# Designing a minibinder for a Bacillaceae DUF302 protein

How does a small helical protein grip a surface where greasy side chains, charged groups and strand backbone lie side by side? Covering the grease is favorable, but any polar group buried along with it gives up water and needs a new partner. That is the problem posed by this site on a DUF302 domain-containing protein from Bacillaceae.

Target sequence: MYHYVVTSEKSAAELKDALYEVVPTIQFGILGELDLMAIMQKKGVDYNQASYAFEVCNPKRAKALIDQNPLAHMFLPCKVMIYEVDGTTHIGMPRPSTQAKMLEDDMLIELAKEVEDILIGAIDQIK

Starting binder sequence: SNELIEELIELIEEEIEVFKDMAEFMAENDPLDNIEEYKKYRKETADLQNEIAVVFLDILEEVDDLDDRIFAMELMSQARQERFEIFLAKFEAN

Backbone model:
């Protein structure tokens, strides 16, 4: 499956605050954040549901992936999304293991799965 | 226009400086023991990153010169790479 996505009773803003608090506990940081709703509205696109994109990274694990296969650069840093659909908040990510499977490198898949499981644990904790 | 590209450069330079300060803060402190300062850095960097995105999209829509649009794309790519490098260095230097 390409993605891991779950729903939450929290608002998108509450999940964003929770994401910022949980990622240091798993040795990740947030390298980038975009508020896609705000950007679309400033550009005149009519879109009124929260939509956030985050780039997250664990430096040691990123290096391990790149050392195993330099093509890992193509899917790093990892992406986490928080968005609303008809009043329901979603949080999720594309699965690093699926991206690694496209490279057909079994050890890379295993390393990517470890990162994926850590991020799933964090998402499940804050949802 | 030339003005939008100059604005993009200025915002990127400002964001990278704040990002460096945040990386230094995180190297010297546990963010969870300094939550107010951590939230301040995350807000400052996020606000600048979103402003950069809007100006970049303005360039793609309003600047006719292809070389100028390519240059703006290269600036965005260089900024992303620099943030990644600053973050990776955190574990070795700080």
């Amino acid at each position: 499956m390409y993605h891991y996505v779950v729903t939450s009773e929290k608002s998108a803003a509450e999940l964003k605050d929770a994401l910022y608090e949980v990622v240091p506990t798993i040795q990740f940081g947030i390298l980038g954040e975009l508020d896609l709703m705000a950007i679309m509205q400033k550009k005149g696109v009519d879109y009124n549901q929260a939509s956030y994109a985050f780039e997250v990274c664990n430096p040691k694990r990123a290096k391990a992936l790149i050392d195993q296969n330099p093509l890992a650069h193509m899917f790093l840093p990892c992406k986490v999304m928080i968005y609303e659909v008809d009043g329901t908040t979603h949080i999720g990510m594309p699965r690093p293991s699926t991206q690694a499977k496209m490279l057909e490198d079994d050890m890379l898949i295993e390393l990517a799965k470890e990162v994926e499981d850590i991020l799933i644990g964090a998402i499940d904790q804050i949802k | 226009s030339n003005e939008l590209i100059e604005e993009l450069i200025e915002l990127i330079e400002e964001e990278i400086e704040v990002f460096k300060d945040m990386a230094e803060f995180m190297a010297e402190n546990d963010p969870l023991d300094n939550i107010e300062e951590y939230k301040k850095y995350r807000k400052e960097t996020a606000d600048l990153q979103n402003e950069i995105a809007v100006v970049f999209l303005d360039i793609l829509e309003e600047v006719d010169d292809l070389d100028d649009r390519i240059f703006a794309m290269e600036l965005m790519s260089q900024a992303r790479q620099e943030r990644f490098e600053i973050f990776l260095a955190k574990f070795e230097a700080n």

Nothing here has been assayed: the structures and all effects on binding are a model's predictions.

The binder has 94 residues and three helices, and at the outset it cannot be placed reliably on the target. Each mutant is made from the best design so far, the incumbent, and compared with it. Mutations are always in the binder, and they carry forward only when the mutant becomes the incumbent.

1. Asp58Glu, in helix 2, is predicted to diminish binding. The mutation keeps the negative charge and moves it one methylene farther from the backbone. Neither version has a dependable placement on the target, so contacts cannot explain the loss.

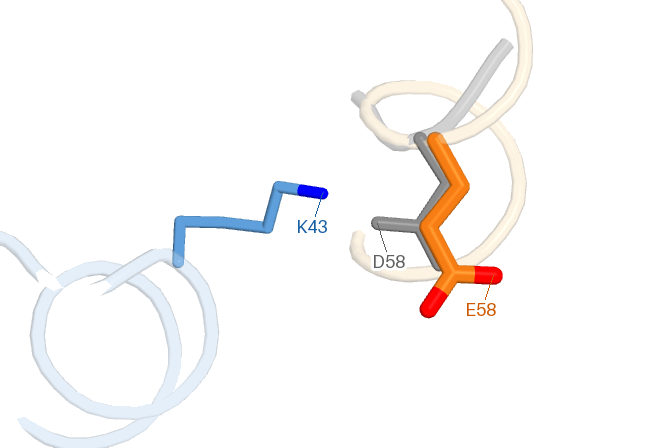
Asp58Glu near target Lys43, with the old side chain in gray, the new one in orange and the target in blue. Only one of the repeated predictions is pictured each time, with dashes for its possible hydrogen bonds; a bond that most other predictions lack is treated as absent in the text.

2. Asn50Phe and Asp58Pro in helix 2, with Phe87Gln in helix 3, are predicted to destabilize the complex. The docking remains uncertain. Proline lacks the backbone NH that a helix needs for hydrogen bonding, making it a reasonable suspect, but its effect is not isolated.

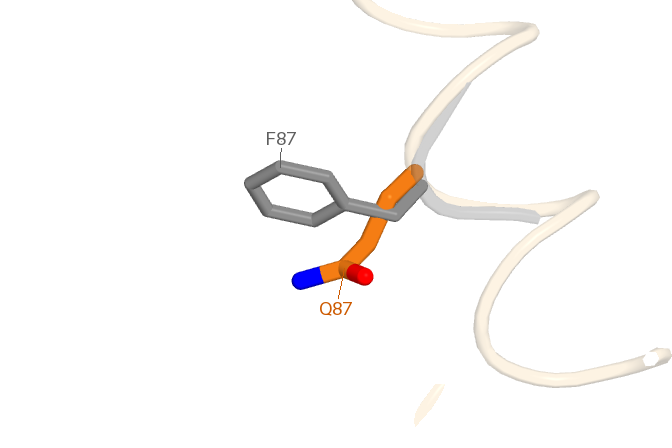
Phe87Gln, with the old binder laid onto the new pose and no target residue near enough to draw.

3. The mutant carrying Val54Ala and Glu61Asp in helix 2 and Phe84Ile in helix 3 is predicted to bind more weakly. All three side chains shrink, which may leave less surface to bury, though there are no trustworthy contacts to check this against.

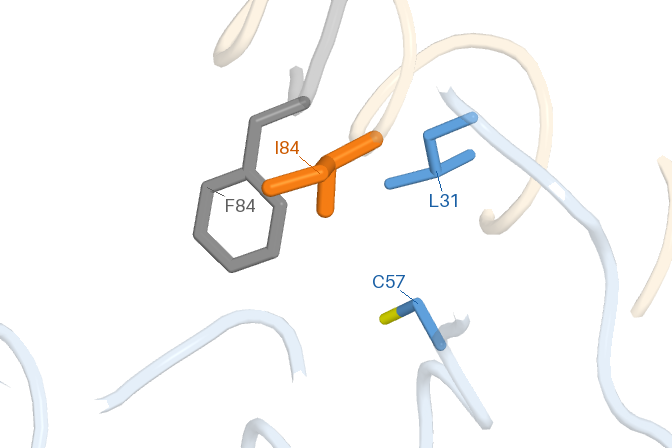
Phe84Ile with target Leu31 and Cys57.

4. With Ala53Leu in helix 2, predicted binding is weaker. Both residues suit a helix, so leucine's bulk is a likelier cause than backbone strain. The binder's position is too uncertain to identify a clash.

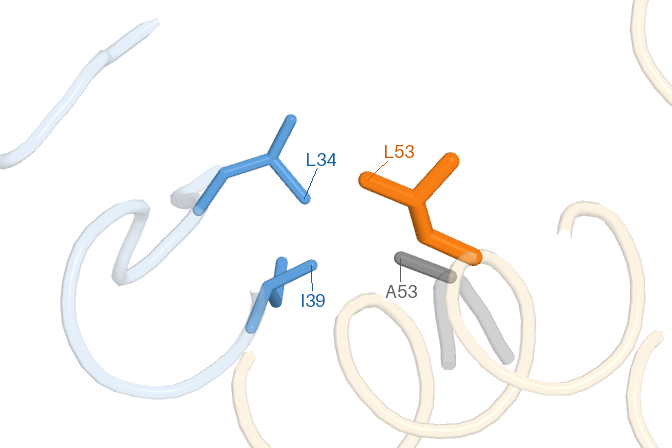
Ala53Leu beside target Leu34 and Ile39.

5. Leu88Trp, in helix 3, is predicted to destabilize the complex. Tryptophan offers more surface, but its broad, rigid ring may be hard to accommodate here. No clear binding mode emerges.

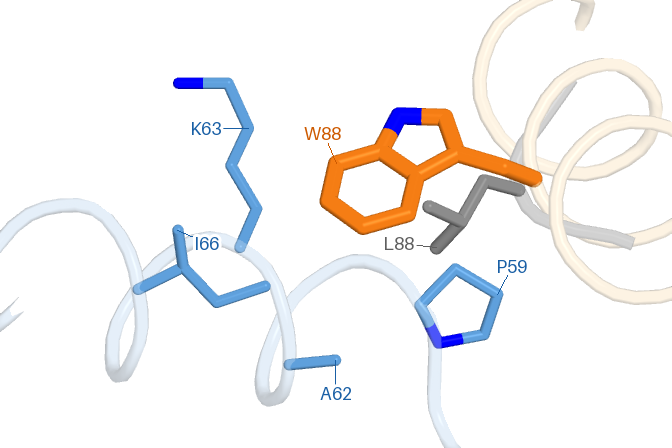
Leu88Trp with target Pro59, Ala62, Lys63 and Ile66.

6. Tyr38Gly and Arg42Met in helix 2, together with Phe84Thr in helix 3, are predicted to diminish binding. This mutant sheds two aromatic rings and a positive charge, and puts a flexible glycine in a helix. With the interface unresolved, any of these could be responsible.

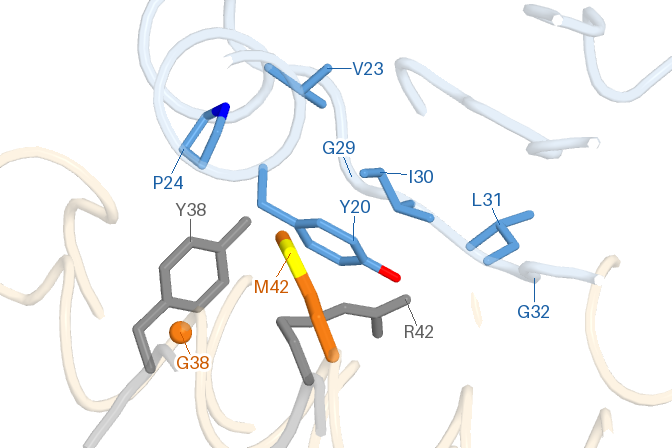
Arg42Met and Tyr38Gly near target residues including Tyr20, Pro24 and Ile30.

7. Combining Tyr38Phe and Asn50Phe in helix 2 with Phe91Trp in helix 3 gives weaker predicted binding. A hydroxyl and an amide are exchanged for more aromatic surface, and the placement stays doubtful. Both mutants containing Asn50Phe have lost ground, but neither tests it alone.

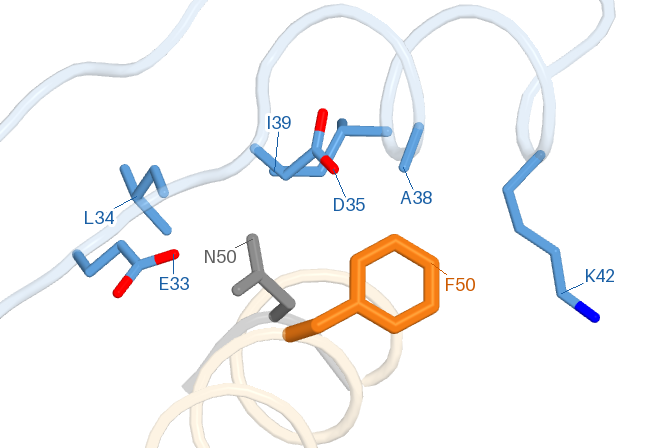
Asn50Phe among target residues including Glu33, Leu34, Asp35 and Ile39.

8. Glu61Asp, in helix 2, leaves predicted binding about the same, and the incumbent stays. The shorter acid is tolerated, though it does not settle the docking. This suggests that the loss in mutant 3 involves Val54Ala, Phe84Ile or both.

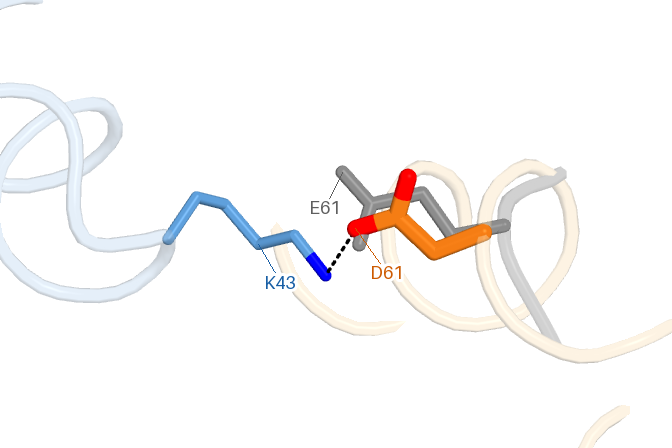
Glu61Asp near target Lys43.

9. Lys39Arg, Arg42Trp and Ala53Gly, all in helix 2, are predicted to destabilize the complex. The first keeps its charge, the second swaps a charge for a bulky ring, and the third may loosen the helix. No reliable contacts are available to distinguish their effects.

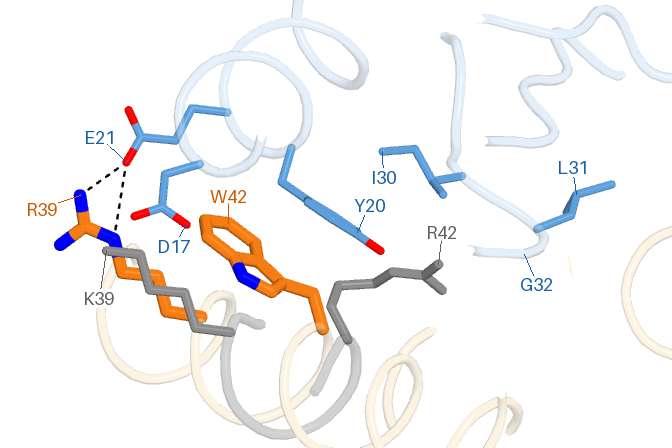
Arg42Trp and Lys39Arg with target residues including Asp17, Tyr20, Glu21 and Ile30.

10. With Leu32Tyr, in the loop between helices 1 and 2, the binder is predicted to bind more weakly. A branched hydrocarbon becomes a larger ring with a polar tip. The modelled complex is too uncertain to say why that hurts, and the starting design remains the incumbent.

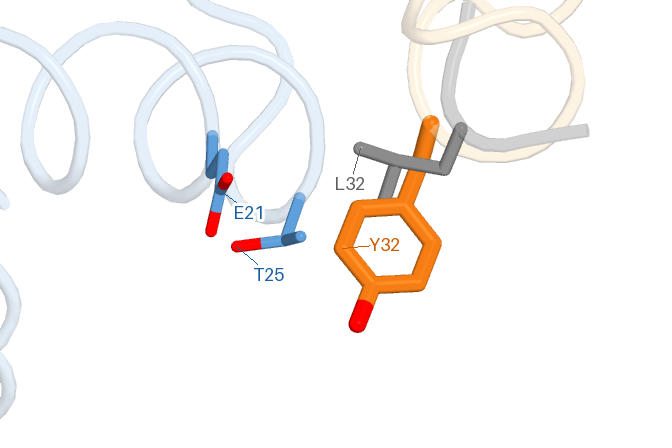
Leu32Tyr near target Glu21 and Thr25.

11. Met22Tyr, in helix 1, is predicted to boost binding greatly, and this mutant becomes the incumbent. The binder now has a well-defined position, in which its Tyr22 hydrogen-bonds to the backbone of target Ile30, a strand residue. Methionine's side chain cannot donate such a bond, whereas tyrosine holds a hydroxyl at the end of a rigid ring. A directional link to the strand plausibly helps fix the binder's orientation.

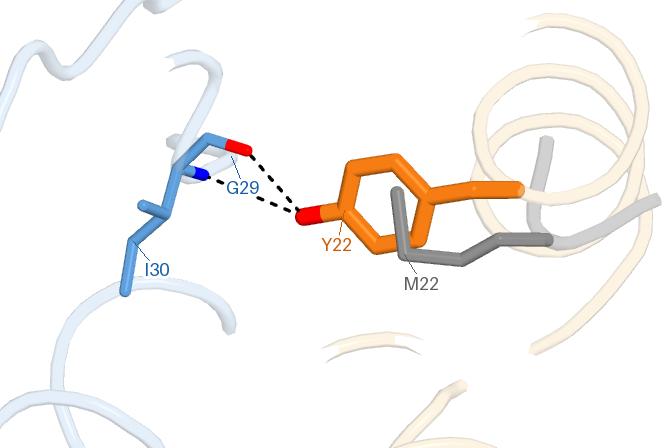
Met22Tyr with target Gly29 and Ile30.

12. Glu92Leu, near the end of helix 3, is predicted to stabilize the complex and is carried forward. The glutamate rests against target Lys63 without forming a salt bridge. Leucine keeps that contact and also reaches target Pro59 and Lys60. Lysine is charged only at its tip, so these hydrocarbon stems and the proline ring probably offer leucine a useful nonpolar patch.

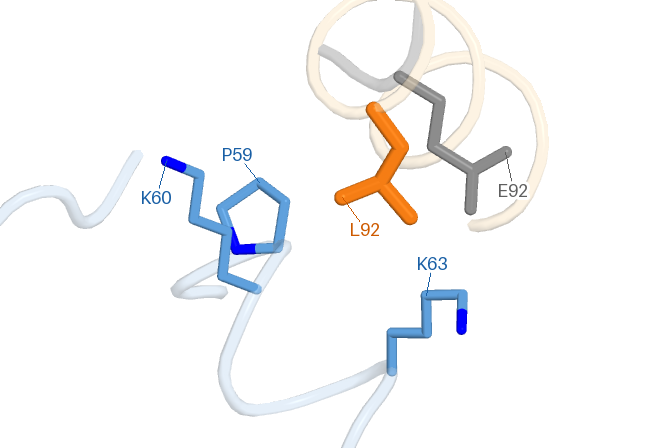
Glu92Leu with target Pro59, Lys60 and Lys63.

13. With Phe19Met in helix 1 and Val54Phe and Leu57Val in helix 2, predicted binding is much weaker. Binder positions 19 and 57 still touch target Leu31 and Lys43, respectively. At position 54, valine lies against target Ile39 and Lys42, while phenylalanine retains only Lys42.

Packing is also lost farther away: binder Tyr22 against target Ile30, binder Arg80 against target Glu55, and binder Phe84 against target Leu31. Binder Arg42 gains a hydrogen bond to the target's Ile30 backbone, and binder Arg83 a salt bridge to target Glu55, but these do not compensate. The pattern suggests a shift in how the whole binder sits, which cannot be assigned to any one mutation.

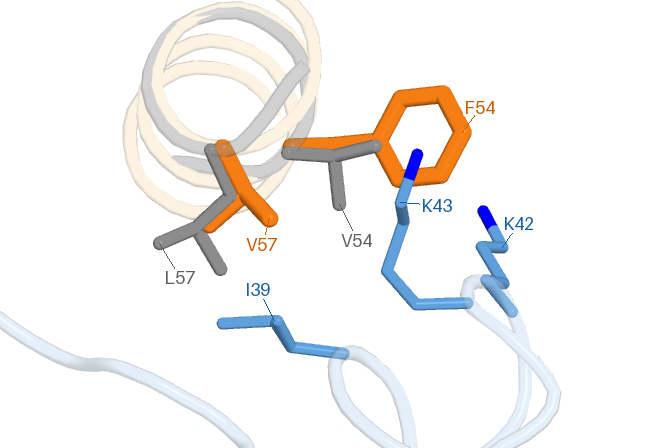
Val54Phe and Leu57Val with target Ile39, Lys42 and Lys43.

14. The mutant with Lys20Glu in helix 1, Ala53Val in helix 2 and Phe87Tyr in helix 3 is predicted to bind more tightly, and all three pass into the incumbent. Binder position 20 makes no lasting target contact in either form. Binder Tyr87 covers target Gly29, Leu31, Cys57 and Pro59, just as phenylalanine does. At position 53, valine keeps alanine's contact with target Ile39 and adds target Leu34, perhaps filling a space that suits the longer leucine of mutant 4 less well.

Meanwhile, binder Arg42 gains a hydrogen bond to the backbone of target Ile30, and binder Lys39 loses its salt bridge to target Glu21. The credit belongs to the combination.

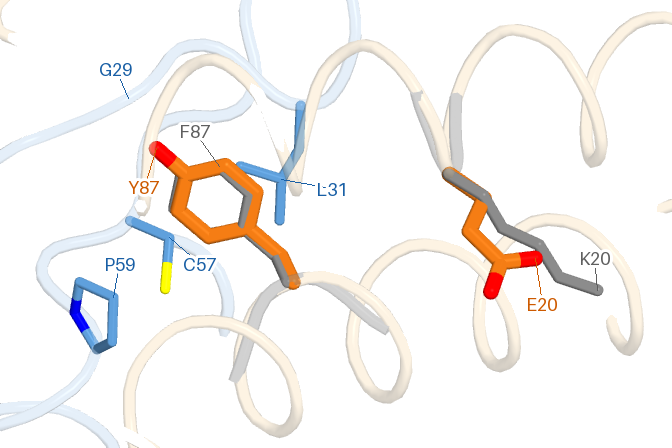
Phe87Tyr and Lys20Glu, shown with target Gly29, Leu31, Cys57 and Pro59.

15. Arg42Ile, in helix 2, is predicted to diminish binding. Isoleucine preserves arginine's packing against target Tyr20 and Ile30, but cannot make its hydrogen bond to the Ile30 backbone or its salt bridge to target Glu33. Elsewhere, binder Leu92 loses target Lys60, while binder Lys39 pairs with target Glu21 again. Position 42 appears to need arginine's polar head as well as its stem, which fits the losses in the mutants that put methionine or tryptophan here.

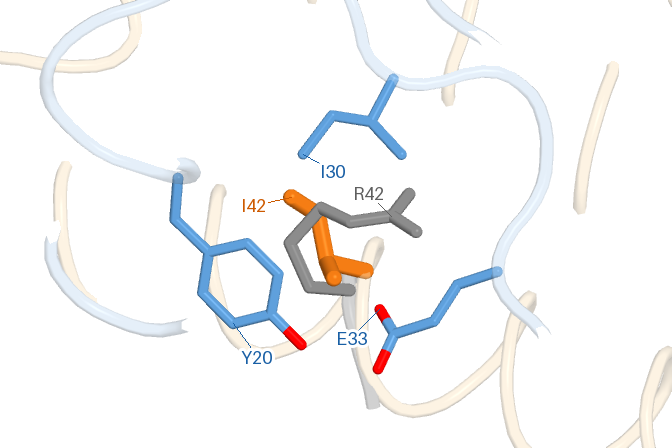
Arg42Ile with target Tyr20, Ile30 and Glu33.

16. Val53Ala in helix 2, with Arg80Lys and Phe91Met in helix 3, leaves predicted binding essentially unchanged, so the incumbent holds. Binder Ala53 keeps target Ile39 but gives up Leu34. Binder Lys80 preserves the salt bridge to target Glu55 while avoiding arginine's close approach to the positive target Lys79. Methionine takes over phenylalanine's contact with target Pro59, and binder Lys39 regains its bridge to target Glu21. Small gains and losses may cancel, or each change may matter little.

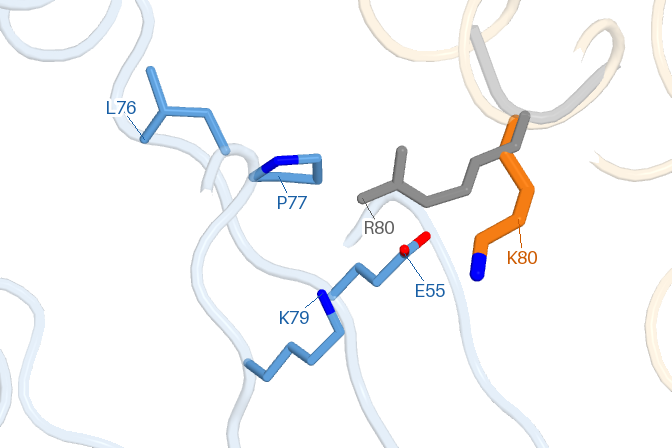
Arg80Lys with target Glu55, Leu76, Pro77 and Lys79.

17. Leu57Gly in helix 2, with Arg80Tyr and Leu88Phe in helix 3, is predicted to destabilize the complex severely. Glycine only grazes target Lys43, where leucine lies against it. Binder Tyr80 touches and hydrogen-bonds to target Glu55, but the salt bridge is gone. At position 88, phenylalanine extends leucine's contact with target Pro59 to Cys57 and Ala62.

Binder Arg42 and Asn50 lose their hydrogen bonds to the backbones of target Ile30 and Glu33, respectively, and binder Leu32 leaves target Pro24. Binder Asn50 gains packing against target Asp35, and binder Lys39 bridges to target Glu21. The added contacts seem a poor trade for the lost anchoring and a possibly looser helix, though the three mutations cannot be separated.

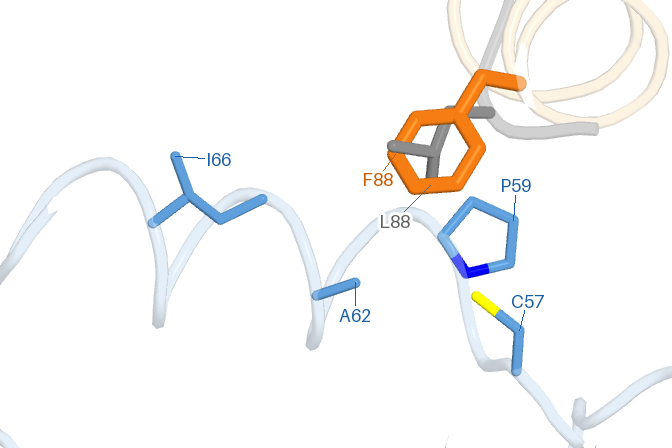
Leu88Phe with target Cys57, Pro59, Ala62 and Ile66.

The best design overall is mutant 14, which carries Lys20Glu, Met22Tyr, Ala53Val, Phe87Tyr and Glu92Leu. It is predicted to bind far more tightly than the starting design, through a confidently modelled interface.

Final binder sequence: SNELIEELIELIEEEIEVFEDYAEFMAENDPLDNIEEYKKYRKETADLQNEIVVVFLDILEEVDDLDDRIFAMELMSQARQERFEIYLAKFLAN

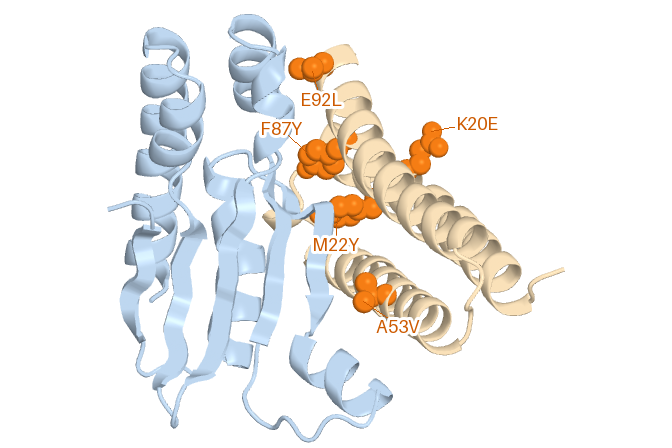
The whole final complex, with the target in pale blue, the binder in pale orange and the side chains that differ from the start as orange spheres.

The predictions favor a binder that hydrogen-bonds to the target's strand backbone from Ile30 to Asp35. The clearest evidence is for tyrosine at binder position 22 and arginine at 42, both reaching target Ile30, with the arginine also pairing with target Glu33. The amides of binder Gln49 and Asn50 continue along that strand, and binder Tyr38 bonds to the backbone of target Tyr20 in a nearby helix, though none of these is tested alone.

Around this polar seam, the predictions favor well-fitted nonpolar side chains. Binder Phe84 and Tyr87 cover target Leu31 and Cys57, binder Leu88 and Phe91 meet target Pro59, and leucine at 92 lies against target Lys60 and Lys63. Compact valines at binder positions 53 and 54 sit against target Ile39, with Leu57 against target Lys43. Complementary charges complete the modelled interface: acids at binder 58 and 61 for target Lys43, and a positive residue at 80 for target Glu55.

The predictions argue against a purely nonpolar residue at binder position 42, and against bulkier substitutions such as tyrosine at 32, leucine at 53 or tryptophan at 88. New glycines or prolines in helix 2 also look best avoided, although they appear only alongside other mutations.